Researcher: A tyrosine stands out on a strand of this target, a DUF4440 domain-containing protein from Alphaproteobacteria, among leucines and valines.

The target is MTPLAQAAAREVVELHAFFVEAFTGRDRDFSRAELALAPDMLMVTPEGRRVTRTQIMAGLVNAKARADFRITISDIRPVSETEQGVLLQYVEEQYRDGETSQRVSVALFEAVPGAPCGVLWHYLQETWIAD

The starting minibinder is MEFDSDVELTPEQEELAKELAEAVVEALGAEGVAVVFGAPDPDDPDGIQYGFFVAAPDSPRAFLYYKAQGLQVVLRLEHEEERARQ

Structure prediction before any mutation:
């Protein structure tokens, strides 16, 4: 992978590690997510809901803690790249409420030197993987 | 103009896809376009093979964004078809 794709891959792993700490209640400092999301960030959930940056942050702040929540990221691959941006695809497995689920995610990153891993999230779409 | 396809196209198919994408961009004044298509799956008589192509004239960010949109639609169509078979 190129340096930009490697930076985006690190961001995927690090932000999801933060999500685990946040959603289990072990970390209530949400600045890691605030610093990573572009102002025009858009997420499309597996249910097809469009969620803005403001709504993503509200969801983190308002989520009730879950003691047994885990995320495993795998199969990160670059799909396309420009000088300033990269599109990644990856698989996310979640364990929550005694059940596992999997989704394939497509995420768009922009190179921004001041961001936590040097990239900002601009777009994320998650699609259920059927069992 | 940036152009890509998630499926392999012959040179003739690629030229036509580029012409179609350019026409849409020009007619609508669009910053980019993704065209999703389905064709009968040659390996599954009951299946559809989905693909897309994408073009954006002036913006590398728009190109990546519309490529993500095409991929998202294909992944969602494939998921829904897989679920219907279960």

How do they meet?

Modeller: The binder lays its second helix across the target's strands, where its Tyr65, Ala68 and Gln69 meet that tyrosine, Tyr123. All structures and binding effects here are computed rather than measured, and may be mistaken.

Researcher: The first candidate gives the binder K67L and Q69W. What happens?

Modeller: It underperforms badly in silico and is dropped. Lys67 and Gln69 originally hydrogen-bond to the target's Ser80 and Tyr123. Leucine cannot make such a bond, and tryptophan may be too bulky, but no reliable pose emerges to check this.

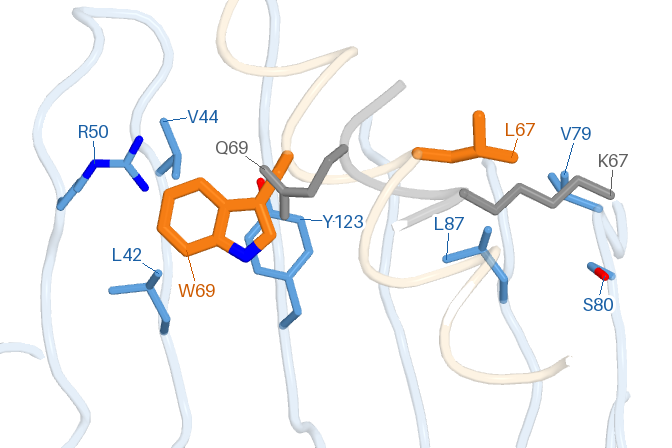
Q69W and K67L, overlaid on the earlier pose near the target's Ser80 and Tyr123, with old side chains gray, new ones orange and target residues blue. Each close-up shows one of several predicted models, with close polar atoms joined by dashes; the text counts only contacts that most of the models share.

Researcher: What about R76Y with Q86N?

Modeller: That pair is expected to reduce affinity, so the start stays. Arg76 hydrogen-bonds to the target's backbone at Thr45 and Pro46, while the binder's terminal Gln86 only grazes it. A rigid tyrosine may not reproduce arginine's reach, though the new placement is uncertain.

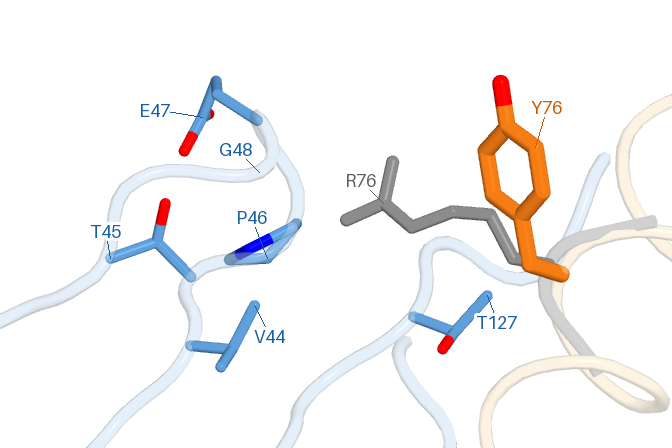
R76Y near the target's Thr45 and Pro46.

Researcher: And L75M with Q86M?

Modeller: They are predicted to be tolerated, without a gain worth keeping. Leu75 rests on the target's Val104 and Thr127; methionine keeps Val104 and swaps Thr127 for Gln89 and Val106. Met86 settles against the target's Ala130 and Asp131. Flexible nonpolar chains seem to offer an equivalent fit.

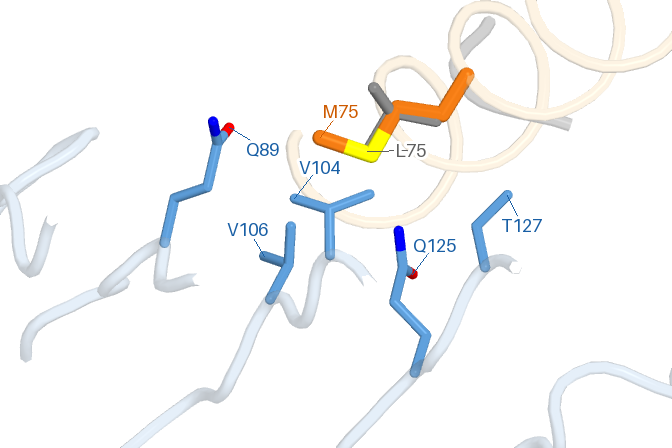
L75M beside the target's Gln89, Val104, Val106 and Thr127.

Researcher: How do Y65L and K67R fare?

Modeller: Computed binding goes down sharply, and neither is retained. Tyr65 lies against the target's Leu108 and Tyr123, which leucine may cover less well. Arginine preserves Lys67's charge but brings a broader tip toward the target's Ser80. Without a dependable pose, either could be responsible.

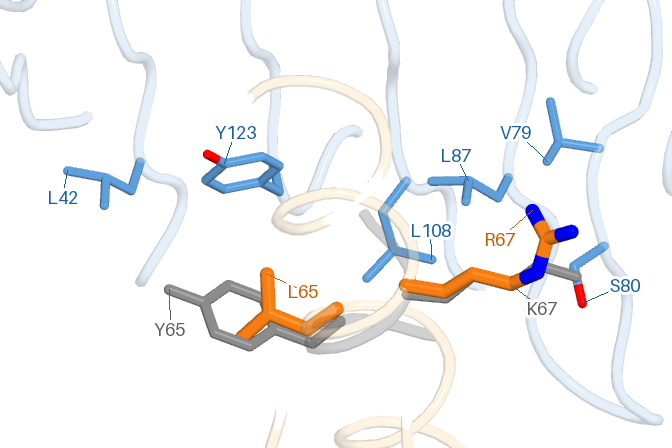
K67R and Y65L near the target's Ser80, Leu108 and Tyr123.

Researcher: What comes of Q72H and H79A?

Modeller: This candidate outperforms the start in silico and becomes the running best. Gln72 touches the target's Gln125; histidine adds Val44, and the binder's Ala68 gains a backbone hydrogen bond to Gln125. Ala79 gives up His79's bond to the target's Trp128 backbone and most of its packing. Better seating mid-helix may outweigh that loss, though the mutations are not separated.

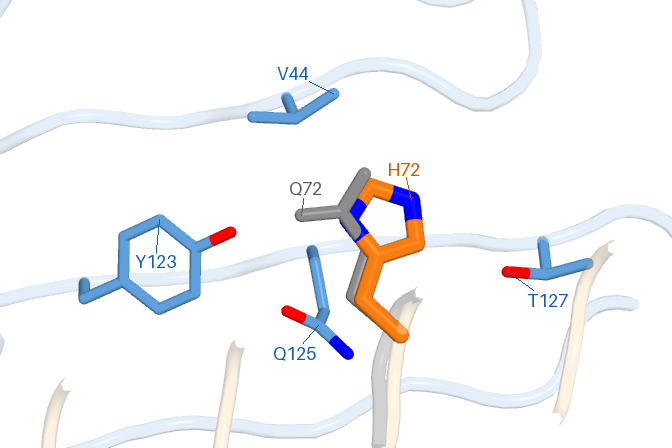
Q72H beside the target's Val44 and Gln125.

Researcher: What does R76Q do on that background?

Modeller: It is inferior by the score, so arginine stays. In the running best, Arg76 hydrogen-bonds to the target's backbone at Thr45, Pro46 and Glu126. The shorter glutamine merely brushes Thr127, and a new bond from the binder's His72 to the target's Gln125 does not compensate. Arginine's length and multiple donors probably suit those backbone carbonyls.

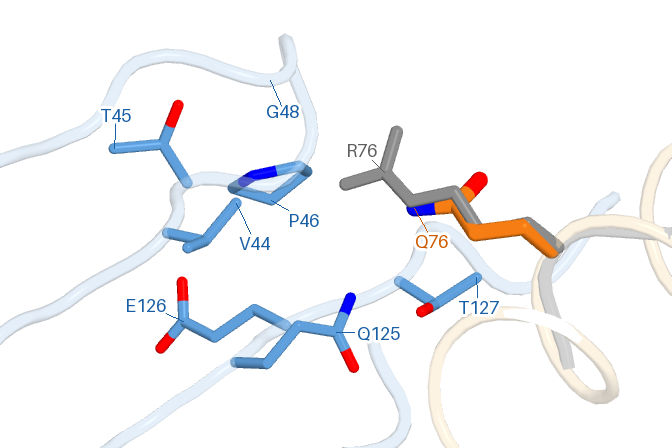
R76Q near the target's Thr45, Pro46, Glu126 and Thr127.

Researcher: Suppose K67L comes with H72E.

Modeller: The combination is predicted to be severely damaging and is discarded. Lys67 now lies along the target's Ser80 and Leu87, and His72 against Val44 and Gln125. Glutamate would replace a ring with a charge beside a nonpolar valine, but the pose is unresolved and leucine may share the blame.

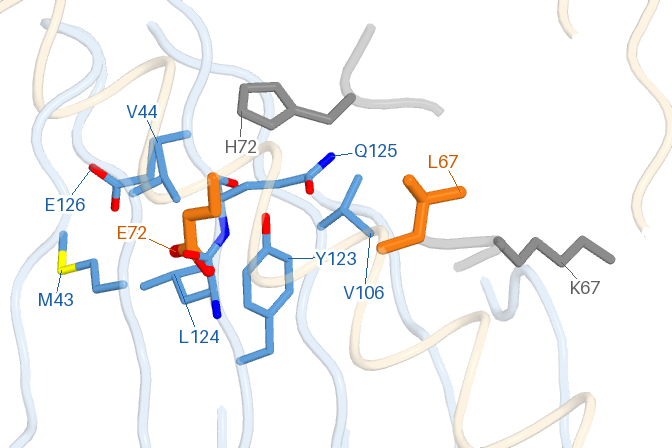
H72E and K67L, overlaid on the earlier pose near the target's Val44 and Gln125.

Researcher: How about P60A and Q69E?

Modeller: They fall far below the running best by the score, with no trustworthy pose. Pro60, in the loop before the helix, touches the target's Thr82, and alanine could loosen that loop. Glutamate matches Gln69's shape but lacks its donor group and puts a charge beside the target's Tyr123.

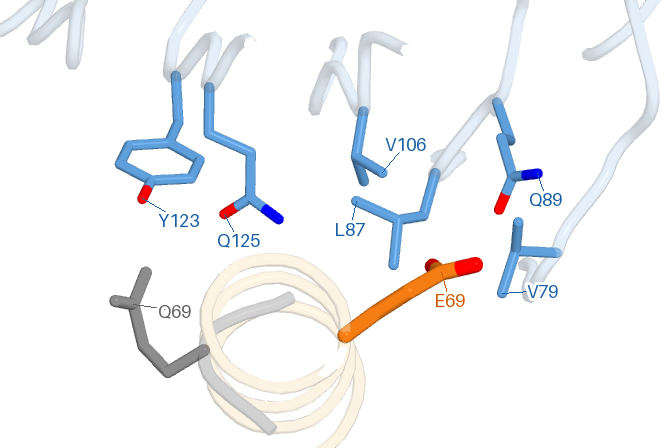
Q69E, overlaid on the earlier pose near the target's Tyr123 and Gln125.

Researcher: And two methionines, L64M and K67M?

Modeller: Predicted affinity drops steeply, so both are left behind. Leu64 nestles among the target's Ser80, Thr82, Gly85, Val86 and Leu108. Its branched shape may fit better than methionine's, while Met67 removes the charge near the target's Ser80. No convincing pose distinguishes these explanations.

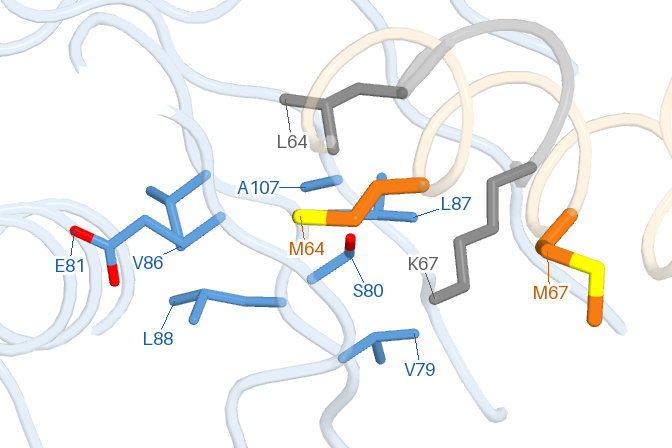
L64M and K67M, overlaid on the earlier pose near the target's Ser80, Val86 and Leu87.

Researcher: What does E2K do alone?

Modeller: It is predicted to be advantageous and is carried forward. Glu2, on the binder's first strand, has no lasting contact; lysine just reaches the target's Glu81. The binder's Leu64 also gains Glu81, and its Pro60 shifts from the target's Thr82 to Gly85. Reversing the charge plausibly turns repulsion into attraction, although no salt bridge appears.

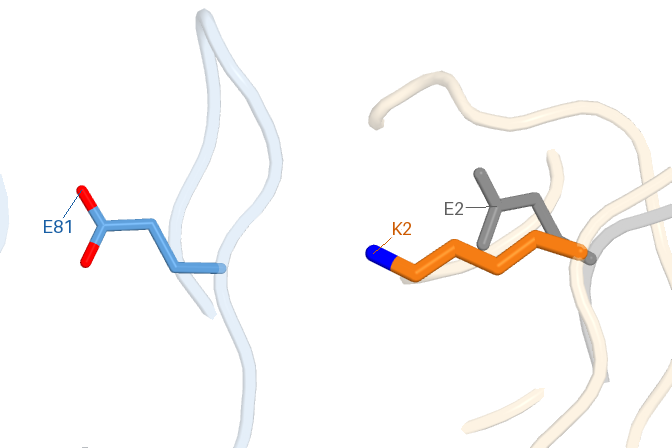
E2K near the target's Glu81.

Researcher: What follows from V25I and H72Q?

Modeller: This candidate is greatly inferior by the score and is set aside. Position 25, in the first helix, stays off the target. Restoring glutamine at 72 keeps the target's Gln125 but loses Val44, and the binder's Ala68 loses its backbone bond. That reverses the earlier contact gains and points to histidine's value, though Ile25 could also disturb the fold.

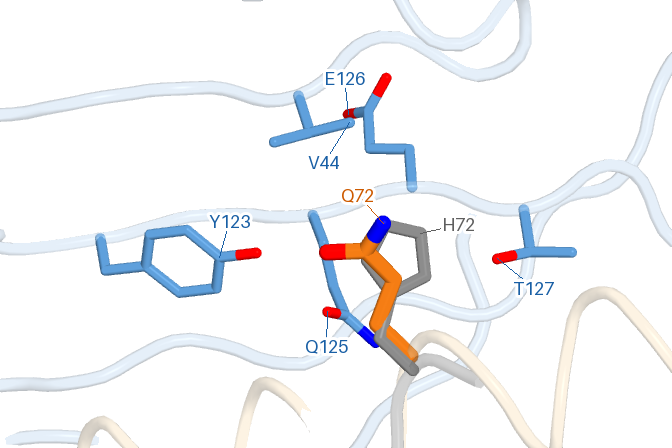
H72Q beside the target's Val44 and Gln125.

Researcher: What of F63L with A68D?

Modeller: A large loss of affinity is expected, so the running best stands. Phe63 only skims the target's Ser80 and Thr82, whereas Ala68 sits against Leu87 and Tyr123. Burying aspartate there is the likelier problem, but no credible pose confirms it.

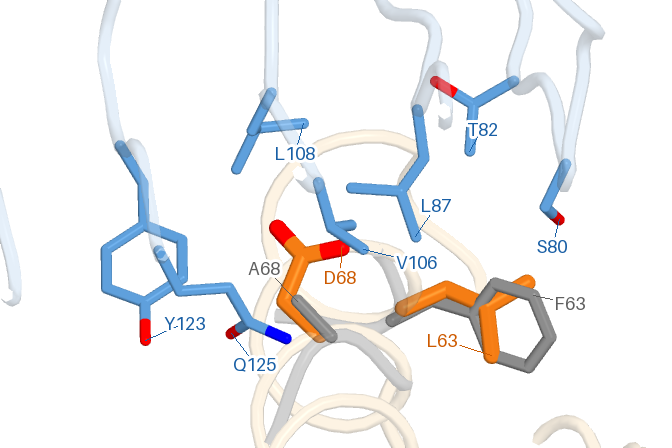
A68D and F63L, overlaid on the earlier pose near the target's Ser80, Leu87 and Tyr123.

Researcher: And Y65F with L71E?

Modeller: Computed binding falls a long way, and neither is kept. Tyr65, against the target's Tyr123, loses only its hydroxyl. Leu71 covers the target's Val79 and Val106, which offer a carboxylate no polar partner. That mismatch seems the stronger suspect, although the model cannot place this binder with confidence.

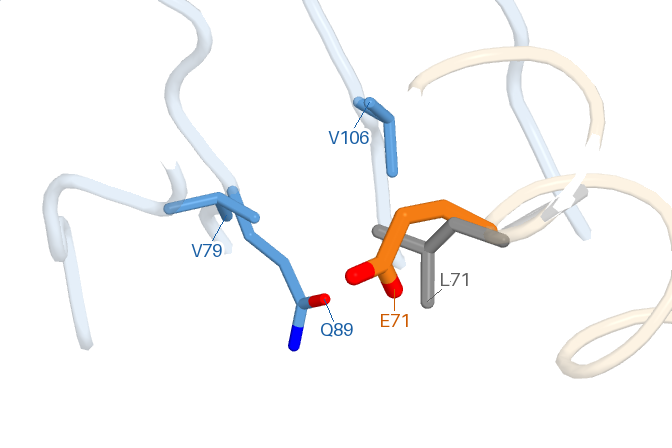
L71E near the target's Val79 and Val106.

Researcher: How do L28F and F52L compare?

Modeller: Together they are superior by the score, giving a new running best. Positions 28, in the first helix, and 52, in the third strand, make no persistent target contact before or after. The interface does not explain the gain; the binder's own packing might.

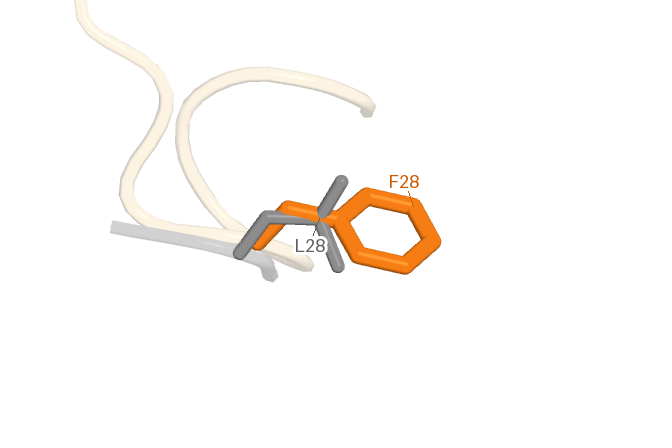
L28F, with no target residue close enough to draw.

Researcher: What about K67Q by itself?

Modeller: It underperforms in silico, so lysine remains. Glutamine hydrogen-bonds to the target's Ser80 but loses Lys67's packing against Ser80 and Leu87. Lysine's long chain and charge may matter more than that bond. Leucine, methionine and arginine also appear only in candidates that fare worse, though always with another mutation.

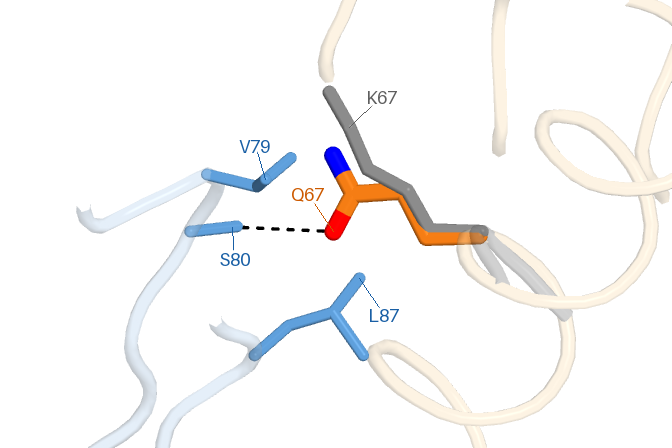
K67Q beside the target's Val79, Ser80 and Leu87.

Researcher: Do E8D and F37Y change anything?

Modeller: Computed binding is essentially unchanged, and they are not adopted. Both are conservative swaps, in a loop and the second strand, and neither the old nor the new side chains steadily touch the target.

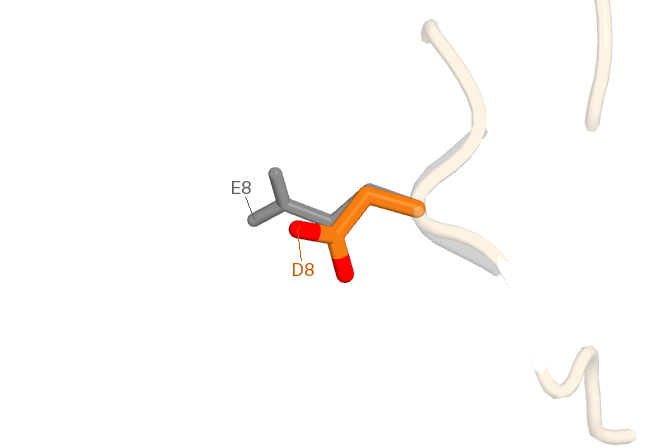
E8D, with no target residue near enough to show.

Researcher: What happens with L64F and A68V?

Modeller: They are predicted to be highly damaging and go no further. Leu64 already fits between the target's Val86, Leu108 and nearby residues, and Ala68 lies close against Leu87 and Tyr123. Enlarging both may push the helix away, although no firm pose shows this.

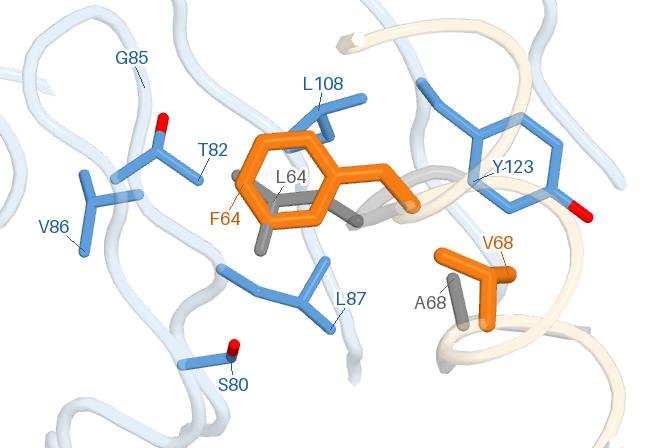
L64F and A68V near the target's Val86, Leu87, Leu108 and Tyr123.

Researcher: And D4E with F63R?

Modeller: These are expected to enhance affinity, and both are kept. Asp4, on the first strand, and Phe63, early in the second helix, hardly reach the target's Ser80. Glu4 and Arg63 both hydrogen-bond to it, and Arg63 also bonds to the target's Glu81 backbone. The binder's Tyr65 and Lys67 pick up the target's Leu108 and Val79, respectively. Longer polar side chains seem to suit this edge, though the credit cannot be divided.

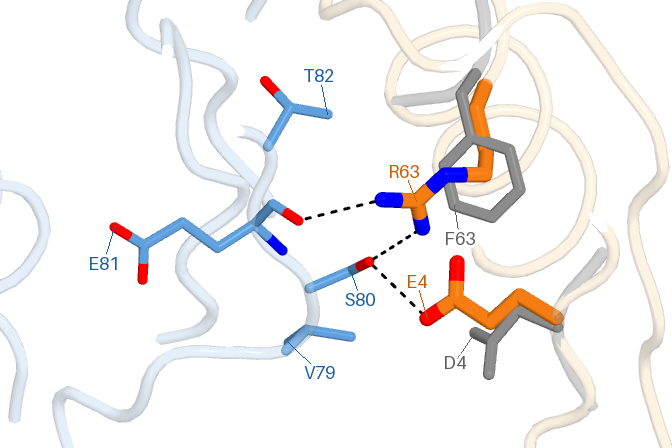
F63R and D4E beside the target's Ser80 and Glu81.

Researcher: Which design is best overall?

Modeller: That last candidate, carrying E2K, D4E, L28F, F52L, F63R, Q72H and H79A. It far outperforms the start in silico, with a confidently predicted interface.

Its sequence is MKFESDVELTPEQEELAKELAEAVVEAFGAEGVAVVFGAPDPDDPDGIQYGLFVAAPDSPRARLYYKAQGLHVVLRLEAEEERARQ

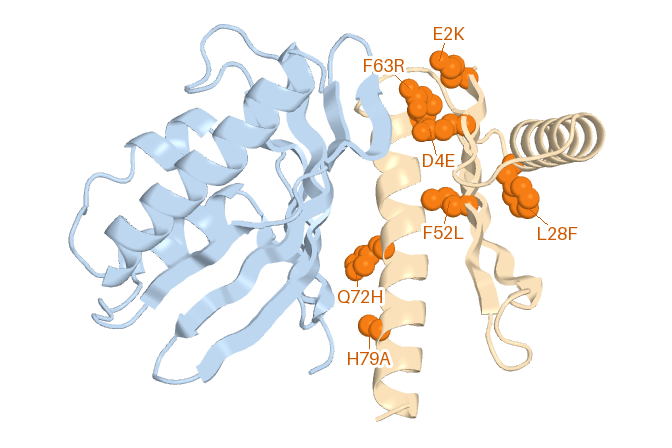
The final complex, with the target pale blue, the binder pale orange and side chains that differ from the start as orange spheres.

Researcher: So what does this target want from a binder?

Modeller: The predictions favor a helix with a closely fitted middle. On the binder, that means leucine at 64 against the target's Val86 and Leu108, an aromatic at 65 and a small alanine at 68 against Tyr123, and glutamine at 69 to hydrogen-bond to it. Histidine at 72 suits the target's Val44 and Gln125, while leucine or methionine at 75 covers Val104.

Around that middle, they favor long polar side chains: the binder's Arg61 for salt bridges to the target's Asp40 and Glu110, Arg76 for the Pro46 backbone, and Glu4, Arg63, Lys67 and Lys2 around Ser80 and Glu81. They disfavor replacing Lys67 or Arg76 and, less certainly because the evidence comes from paired mutations, adding bulk at binder positions 64, 68 and 69 or negative charge at 68, 69, 71 and 72.